# Nanobody substitutions against a DUF86 protein

The target is a DUF86 domain-containing protein from Cruoricaptor ignavus: MKPEDEARLQHILDSADKILEIYSEVDFRKFSEDWRSQDLMIRHFEIIGEAAKHLSEELRNEYDDVEWRAVMGMRNLLIHQYFEVDVATVWNTVSWDLKPFKQKIEGILAKENKA

Starting nanobody, numbered sequentially: QVQLQESGGGLVQPGGSLRLSCAASGTDAGEDVAGWYRQAPGKERELVASIYDDDSTIYAESVEGRFTISRDNVKNTLYLQMNSLKPEDTAMYYCRDGESDSWGQGTQVTVSS

The two are predicted to dock like this:
């Protein structure tokens, strides 16, 4: 695995962990009222999407069980519609999708480090 | 560990109603979020409804106003009341528990004239 791909996978994990930390500190009702928590989650989703864009195509093709296009498009939640944030979509993405995604990224790093 | 069992699916005419149930069992049946997904033939699974531990609910746009998610924490049972059913609602319906990331086996809902 290329060193730059390994570094970007680690950046993805670090940002996923920060999102999960915020998620553990609030419930949906509080999150809906707290622009600071919303901005922090969105920023880390943006970091994840940018890191995924810069992974090699070779890595993305090898691990195609990850929905890379969905991941790379994650940042569009922040800016796309005149700064309108779909708070429900952000919250559902964390609740249902982020942990399975994180596990897949950890699996990539574990598999590549055994080689 | 959570095991999930869906029931209540069946064949119904357009405009009809069904109530799906999802019984949860196991030592980790604590919940941040629970919900229903569905999968039509040849399509990806899609989230239909979520319910959170503060009783907040979130619905897919295509079902809002027609479907109601609820739960009974004493029975560890999740419900989906489906009213005004349309042929487009035909799918296998799955419940999911986000704390354990567990899926049920699915229950078929078929809406046809």
């Amino acid at each position: 695995m290329k060193p730059e791909d390994e570094a970007r996978l680690q950046h993805i994990l670090d940002s996923a962990d920060k999102i999960l930390e915020i998620y553990s500190e609030v419930d949906f009702r509080k999150f809906s009222e707290d622009w600071r928590s919303q901005d922090l989650m969105i920023r880390h989703f943006e970091i994840i999407g940018e890191a995924a864009k810069h992974l090699s195509e070779e890595l993305r093709n090898e691990y195609d069980d990850v929905e890379w296009r969905a991941v790379m498009g994650m940042r569009n939640l922040l800016i796309h519609q005149y700064f309108e944030v779909d708070v429900a979509t952000v919250w559902n993405t964390v609740s249902w999708d982020l942990k399975p995604f994180k596990q897949k990224i950890e699996g990539i790093l574990a598999k590549e480090n055994k080689a | 560990q959570v095991q999930l069992q869906e029931s209540g699916g069946g064949l119904v005419q357009p405009g009809g109603s069904l109530r799906l149930s999802c019984a949860a069992s196991g030592t980790d049946a604590g919940e941040d979020v629970a919900g229903w997904y569905r999968q039509a033939p040849g399509k990806e699974r899609e989230l239909v409804a979520s319910i959170y531990d503060d009783d907040s609910t979130i619905y897919a746009e295509s079902v809002e106003g027609r479907f109601t998610i609820s739960r009974d924490n004493v029975k560890n049972t999740l419900y989906l009341q489906m009213n005004s059913l349309k042929p487009e609602d035909t799918a296998m319906y799955y419940c999911r528990d986000g704390e354990s990331d567990s899926w049920g086996q699915g229950t078929q809902v078929t809406v046809s004239s």

Every structure and outcome here is a computed prediction, not a measurement.

## Design 1

Problem: Binder R96, in CDR3, packs against target W96. What does R96→N do to binding?

Solution: It greatly impairs predicted binding, and the start remains the current lead. No reliable pose emerges. Asparagine is probably too short to cover the tryptophan ring.

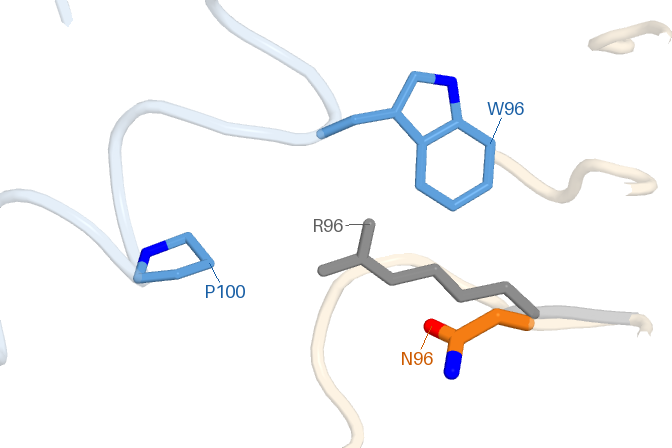
R96→N overlaid on the earlier pose near target W96 and P100, with the old side chain gray, the new orange and the target blue. These views use one predicted model apiece and draw its polar contacts as dashes; some don't hold up in repeat predictions, and the text doesn't count them.

## Design 2

Problem: Binder D32 (CDR1) touches and hydrogen-bonds to target Y23, while binder S50 (CDR2) hydrogen-bonds to target N92. What are D32→N and S50→L likely to do?

Solution: Likely diminish binding sharply. The placement becomes uncertain. Leucine cannot replace serine's hydrogen bond, and asparagine removes a charge, so either could be responsible.

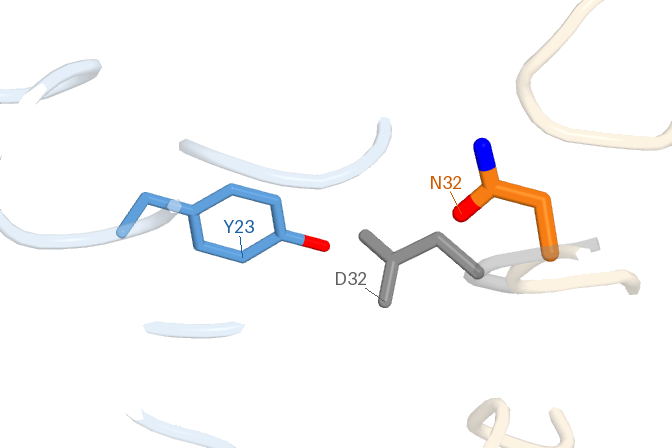
D32→N overlaid on the earlier pose beside target Y23.

## Design 3

Problem: Binder I58 (CDR2) rests against target F28 and A88. Does I58→T make the nanobody bind better?

Solution: Yes, predicted binding goes up, and this becomes the current lead. T58 keeps only the F28 contact. Binder V33 gains target N92, binder S100 a backbone hydrogen bond to target W96, and binder D101 target K104. Binder D54 moves away from like-charged target D27 and loses its packing and backbone bond with target R29, though a salt bridge links them. The smaller threonine may let the binder settle differently.

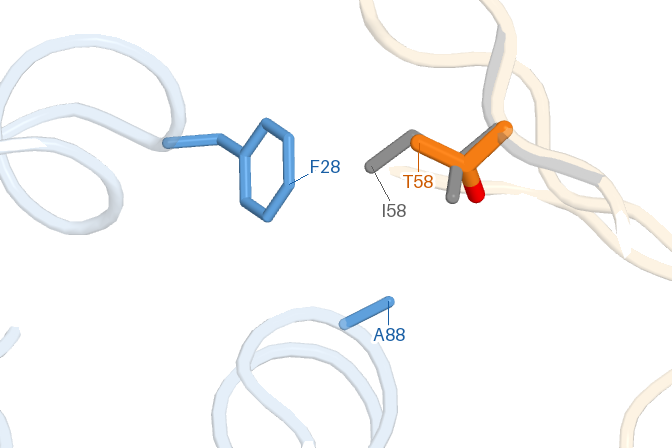
I58→T near target F28 and A88, with the old binder overlaid on the new pose.

## Design 4

Problem: Binder T58 touches target F28, and binder S100 (CDR3) bonds to target W96, backbone to backbone. How do T58→I and S100→P change affinity?

Solution: They probably lower it. I58 regains target A88, but P100 has no lasting contact, and the binder loses D54's salt bridge to target R29 and D101's packing against target K104. Proline lacks a backbone NH and the reversal undoes an earlier gain, so both may contribute.

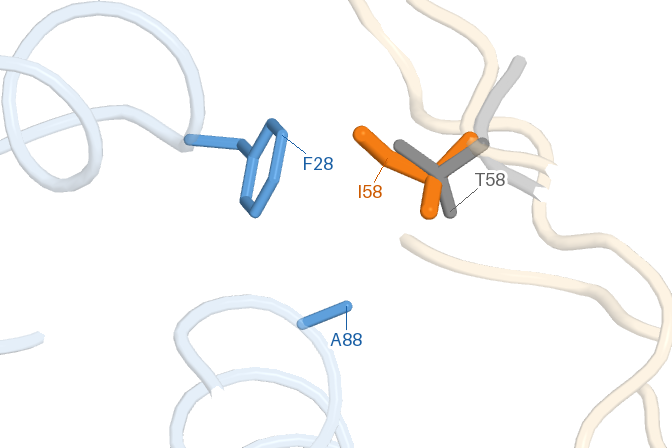
T58→I beside target F28 and A88.

## Design 5

Problem: In the current lead, binder D54 (CDR2) forms a salt bridge with target R29. Binder R96 forms another with target D97 and lies against target W96. Are D54→E and R96→Q together positive, negative or null for affinity?

Solution: Strongly negative, most likely, with no dependable pose. Glutamine cannot form a salt bridge, and glutamate may overreach; their effects cannot be separated.

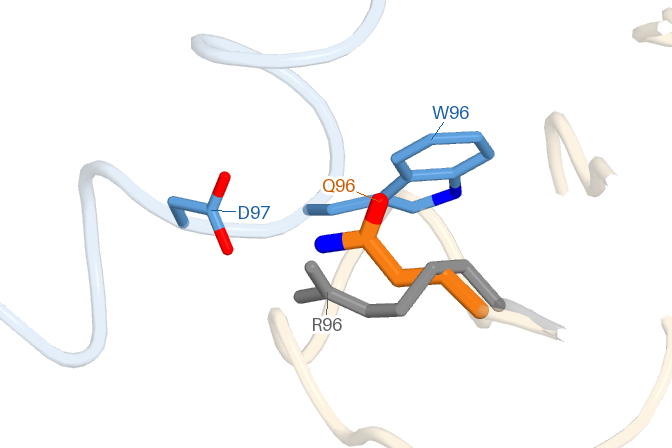
R96→Q overlaid on the earlier pose near target W96 and D97.

## Design 6

Problem: Binder Y52 (CDR2) packs against target F28 and W91 and hydrogen-bonds to target N92. Does Y52→F improve complementarity?

Solution: No, predicted binding worsens greatly, and the docking is unresolved. Phenylalanine keeps the ring but drops the hydroxyl, whose hydrogen bond may matter in this particular sequence.

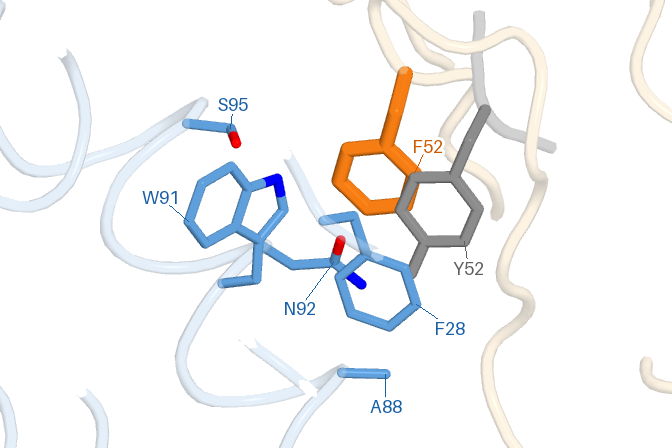
Y52→F among target F28, A88, W91, N92 and S95.

## Design 7

Problem: What does Y52→M do to binding, at the same position against target F28, W91 and N92?

Solution: It severely impairs predicted binding, leaving no trustworthy pose. Flexible methionine is probably a poor replacement for a flat ring beside two aromatic residues.

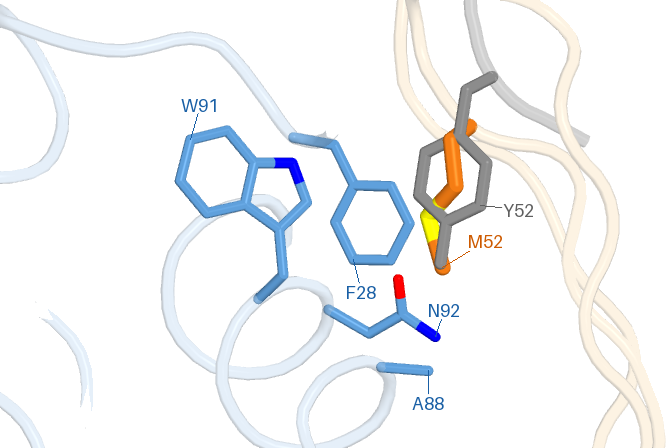
Y52→M near target F28, A88, W91 and N92.

## Design 8

Problem: Binder E99 (CDR3) touches target K99 and P100 and forms a salt bridge with the lysine. What is E99→D likely to do?

Solution: Likely diminish binding. D99 only grazes target S95, W96 and K99, and binder D101 stops packing against target K104. The charge is unchanged, so shorter reach is the probable cause.

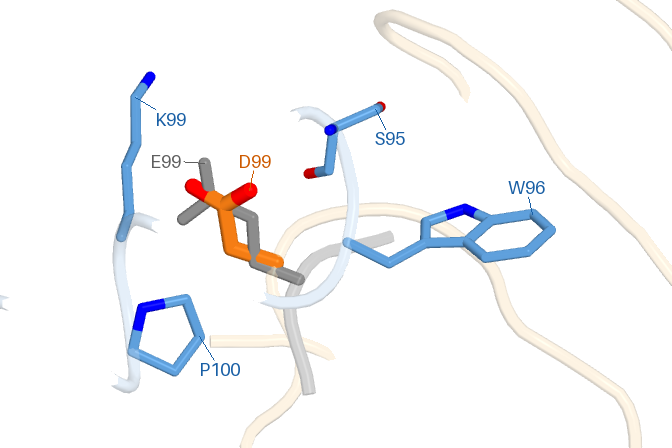
E99→D near target S95, W96, K99 and P100.

## Design 9

Problem: Binder E31 (CDR1) has no persistent target contact. Binder D101 (CDR3) packs and pairs its charge with target K104. Do E31→K and D101→N make binding better?

Solution: No, this design is predicted to bind worse. K31 also lacks steady contacts, N101 just brushes target P100 and K104, and binder S100 loses its backbone bond to target W96. The missing salt bridge is a plausible cause, though neither substitution is isolated.

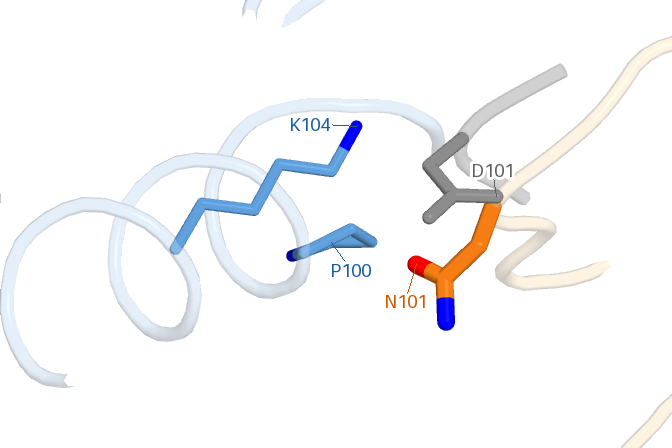
D101→N near target P100 and K104.

## Design 10

Problem: Binder G98 (CDR3) lightly touches target W96. How does G98→K change affinity?

Solution: It probably lowers it greatly, and no clear binding mode remains. Lysine may crowd the tryptophan or disfavor a backbone shape that glycine allows.

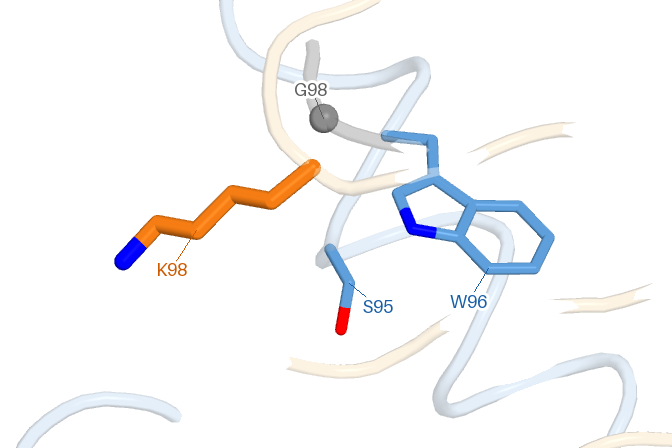
G98→K near target S95 and W96.

## Design 11

Problem: Binder D54 and D101 form salt bridges with target R29 and K104, respectively. Are D54→N and D101→N positive, negative or null for affinity?

Solution: Strongly negative, most likely. The binder finds no convincing position. Both amides preserve size but remove charge, suggesting that at least one bridge matters here.

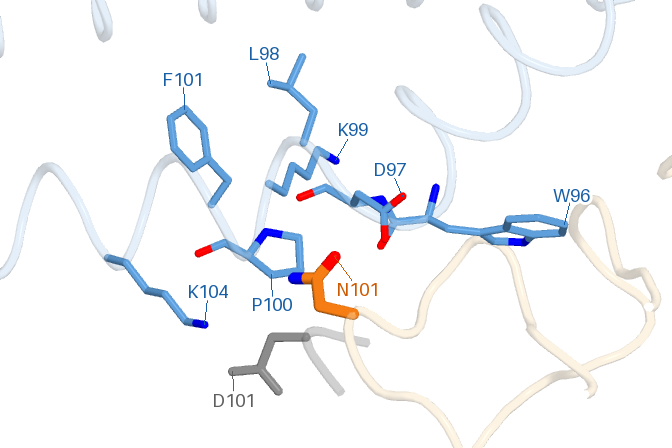
D101→N overlaid on the earlier pose near target W96 through F101, and K104.

## Design 12

Problem: Binder Y52 contacts target F28, W91 and N92, and binder T58 also touches F28. Do Y52→L and T58→Y improve complementarity?

Solution: No, modelled binding worsens markedly, with no reliable pose. Leucine removes an aromatic face and tyrosine adds bulk nearby; either could disrupt the fit around F28.

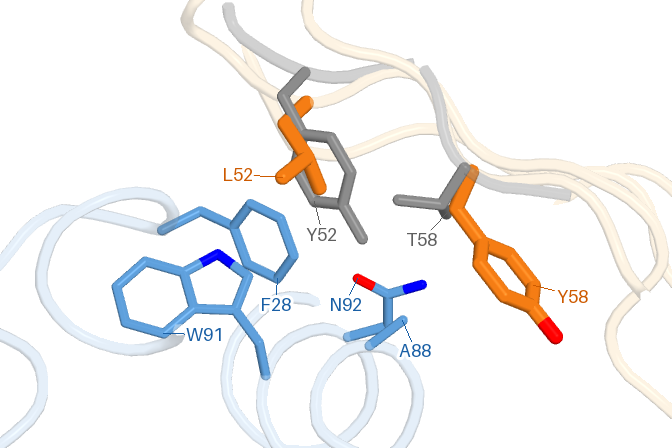
Y52→L and T58→Y overlaid on the earlier pose near target F28, A88, W91 and N92.

## Design 13

Problem: Binder S50 hydrogen-bonds to target N92, and binder S100 to the backbone of target W96. What do S50→P and S100→K do to binding?

Solution: They greatly impair predicted binding, and the pose is indeterminate. Proline could distort its strand, or lysine could be repelled by the target's nearby lysines.

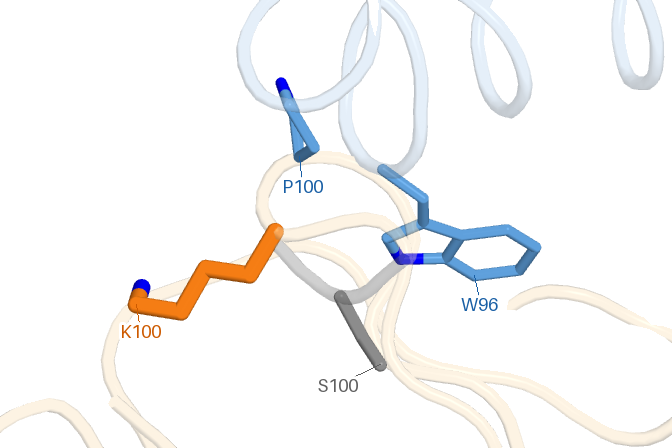
S100→K overlaid on the earlier pose near target W96 and P100.

## Design 14

Problem: Binder V33 (CDR1) packs against target N92 and W96. Both it and binder S100 bond to W96 through their backbones. What are V33→N and S100→N likely to do?

Solution: Likely diminish binding steeply, leaving the docking uncertain. Polar asparagine may suit the tryptophan less well than valine does, but the second substitution could also be at fault.

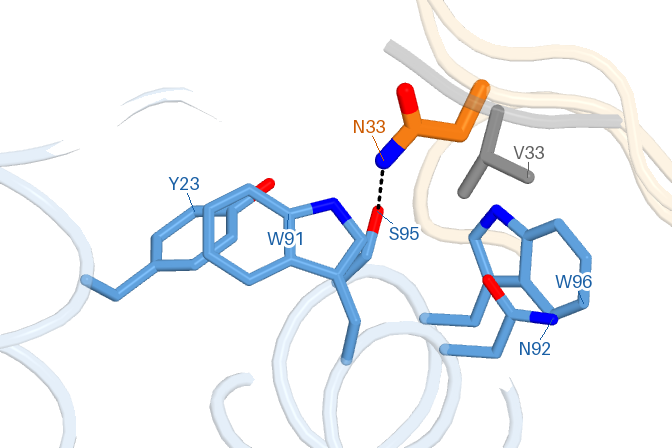
V33→N near target Y23, W91, N92, S95 and W96.

## Design 15

Problem: Binder S50 hydrogen-bonds to target N92. Does S50→K make the nanobody bind better?

Solution: No, it is predicted to bind far worse and has no settled placement. Every replacement tried here is larger than serine and lacks its hydroxyl, suggesting a tight polar site.

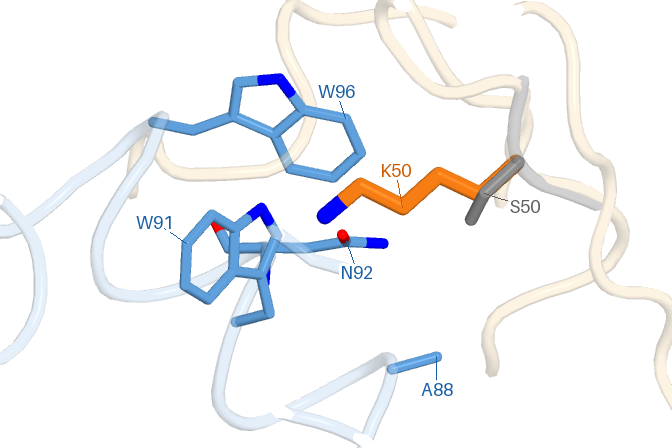
S50→K overlaid on the earlier pose near target A88, W91, N92 and W96.

## Design 16

Problem: Binder E31 makes no steady target contact, while binder Y52 packs against target F28 and W91 and hydrogen-bonds to target N92. How do E31→K and Y52→F together change affinity?

Solution: They probably raise it greatly, and this becomes the current lead. F52 packs against all three residues. Binder L47 gains target N92, and binder S50 a hydrogen bond to target W96. Binder V33 trades target N92 for S95 and loses its backbone bond to W96, while binder E99 stops packing against target K99.

Y52→F alone fared far worse, so its effect appears to depend on K31. That lysine still has no steady target contact, so the contacts do not explain the rescue.

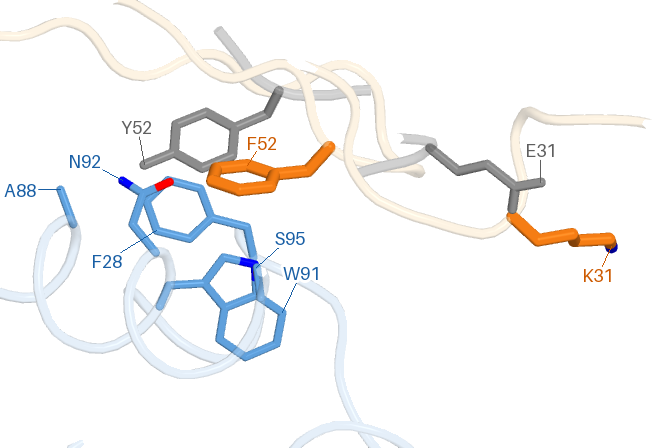
Y52→F and E31→K, with target F28, A88, W91, N92 and S95.

## What the target wants

Design 16 is the overall best, carrying E31→K, Y52→F and I58→T. It has a confidently modelled interface and is predicted to bind far better than the start.

Final sequence: QVQLQESGGGLVQPGGSLRLSCAASGTDAGKDVAGWYRQAPGKERELVASIFDDDSTTYAESVEGRFTISRDNVKNTLYLQMNSLKPEDTAMYYCRDGESDSWGQGTQVTVSS

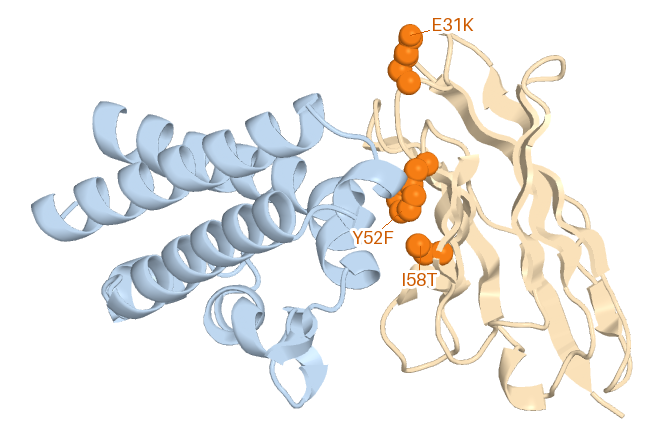
The final complex, with the target pale blue, the binder pale orange and side chains differing from the start as orange spheres.

The predictions favor surrounding target W96 with binder V33, the long R96 side chain, and framework residues Y37 and L47. Target F28 and W91 favor an aromatic ring at binder position 52, with phenylalanine preferred only alongside K31. Small hydroxyl-bearing residues suit binder positions 50 and 58, both of which hydrogen-bond to target N92 in the final model. At the edges, binder D32 bonds to target Y23, and binder D54 pairs with target R29 despite the nearby target D27.

The predictions disfavor shortening binder R96, enlarging S50 or G98, and placing a nonaromatic residue at 52. Shortening binder E99 also hurts, as do the pairs that neutralize D101, although neither residue is among the final model's main contacts. Substitutions are best judged in combination, since one that is disfavored alone can be favored with a partner.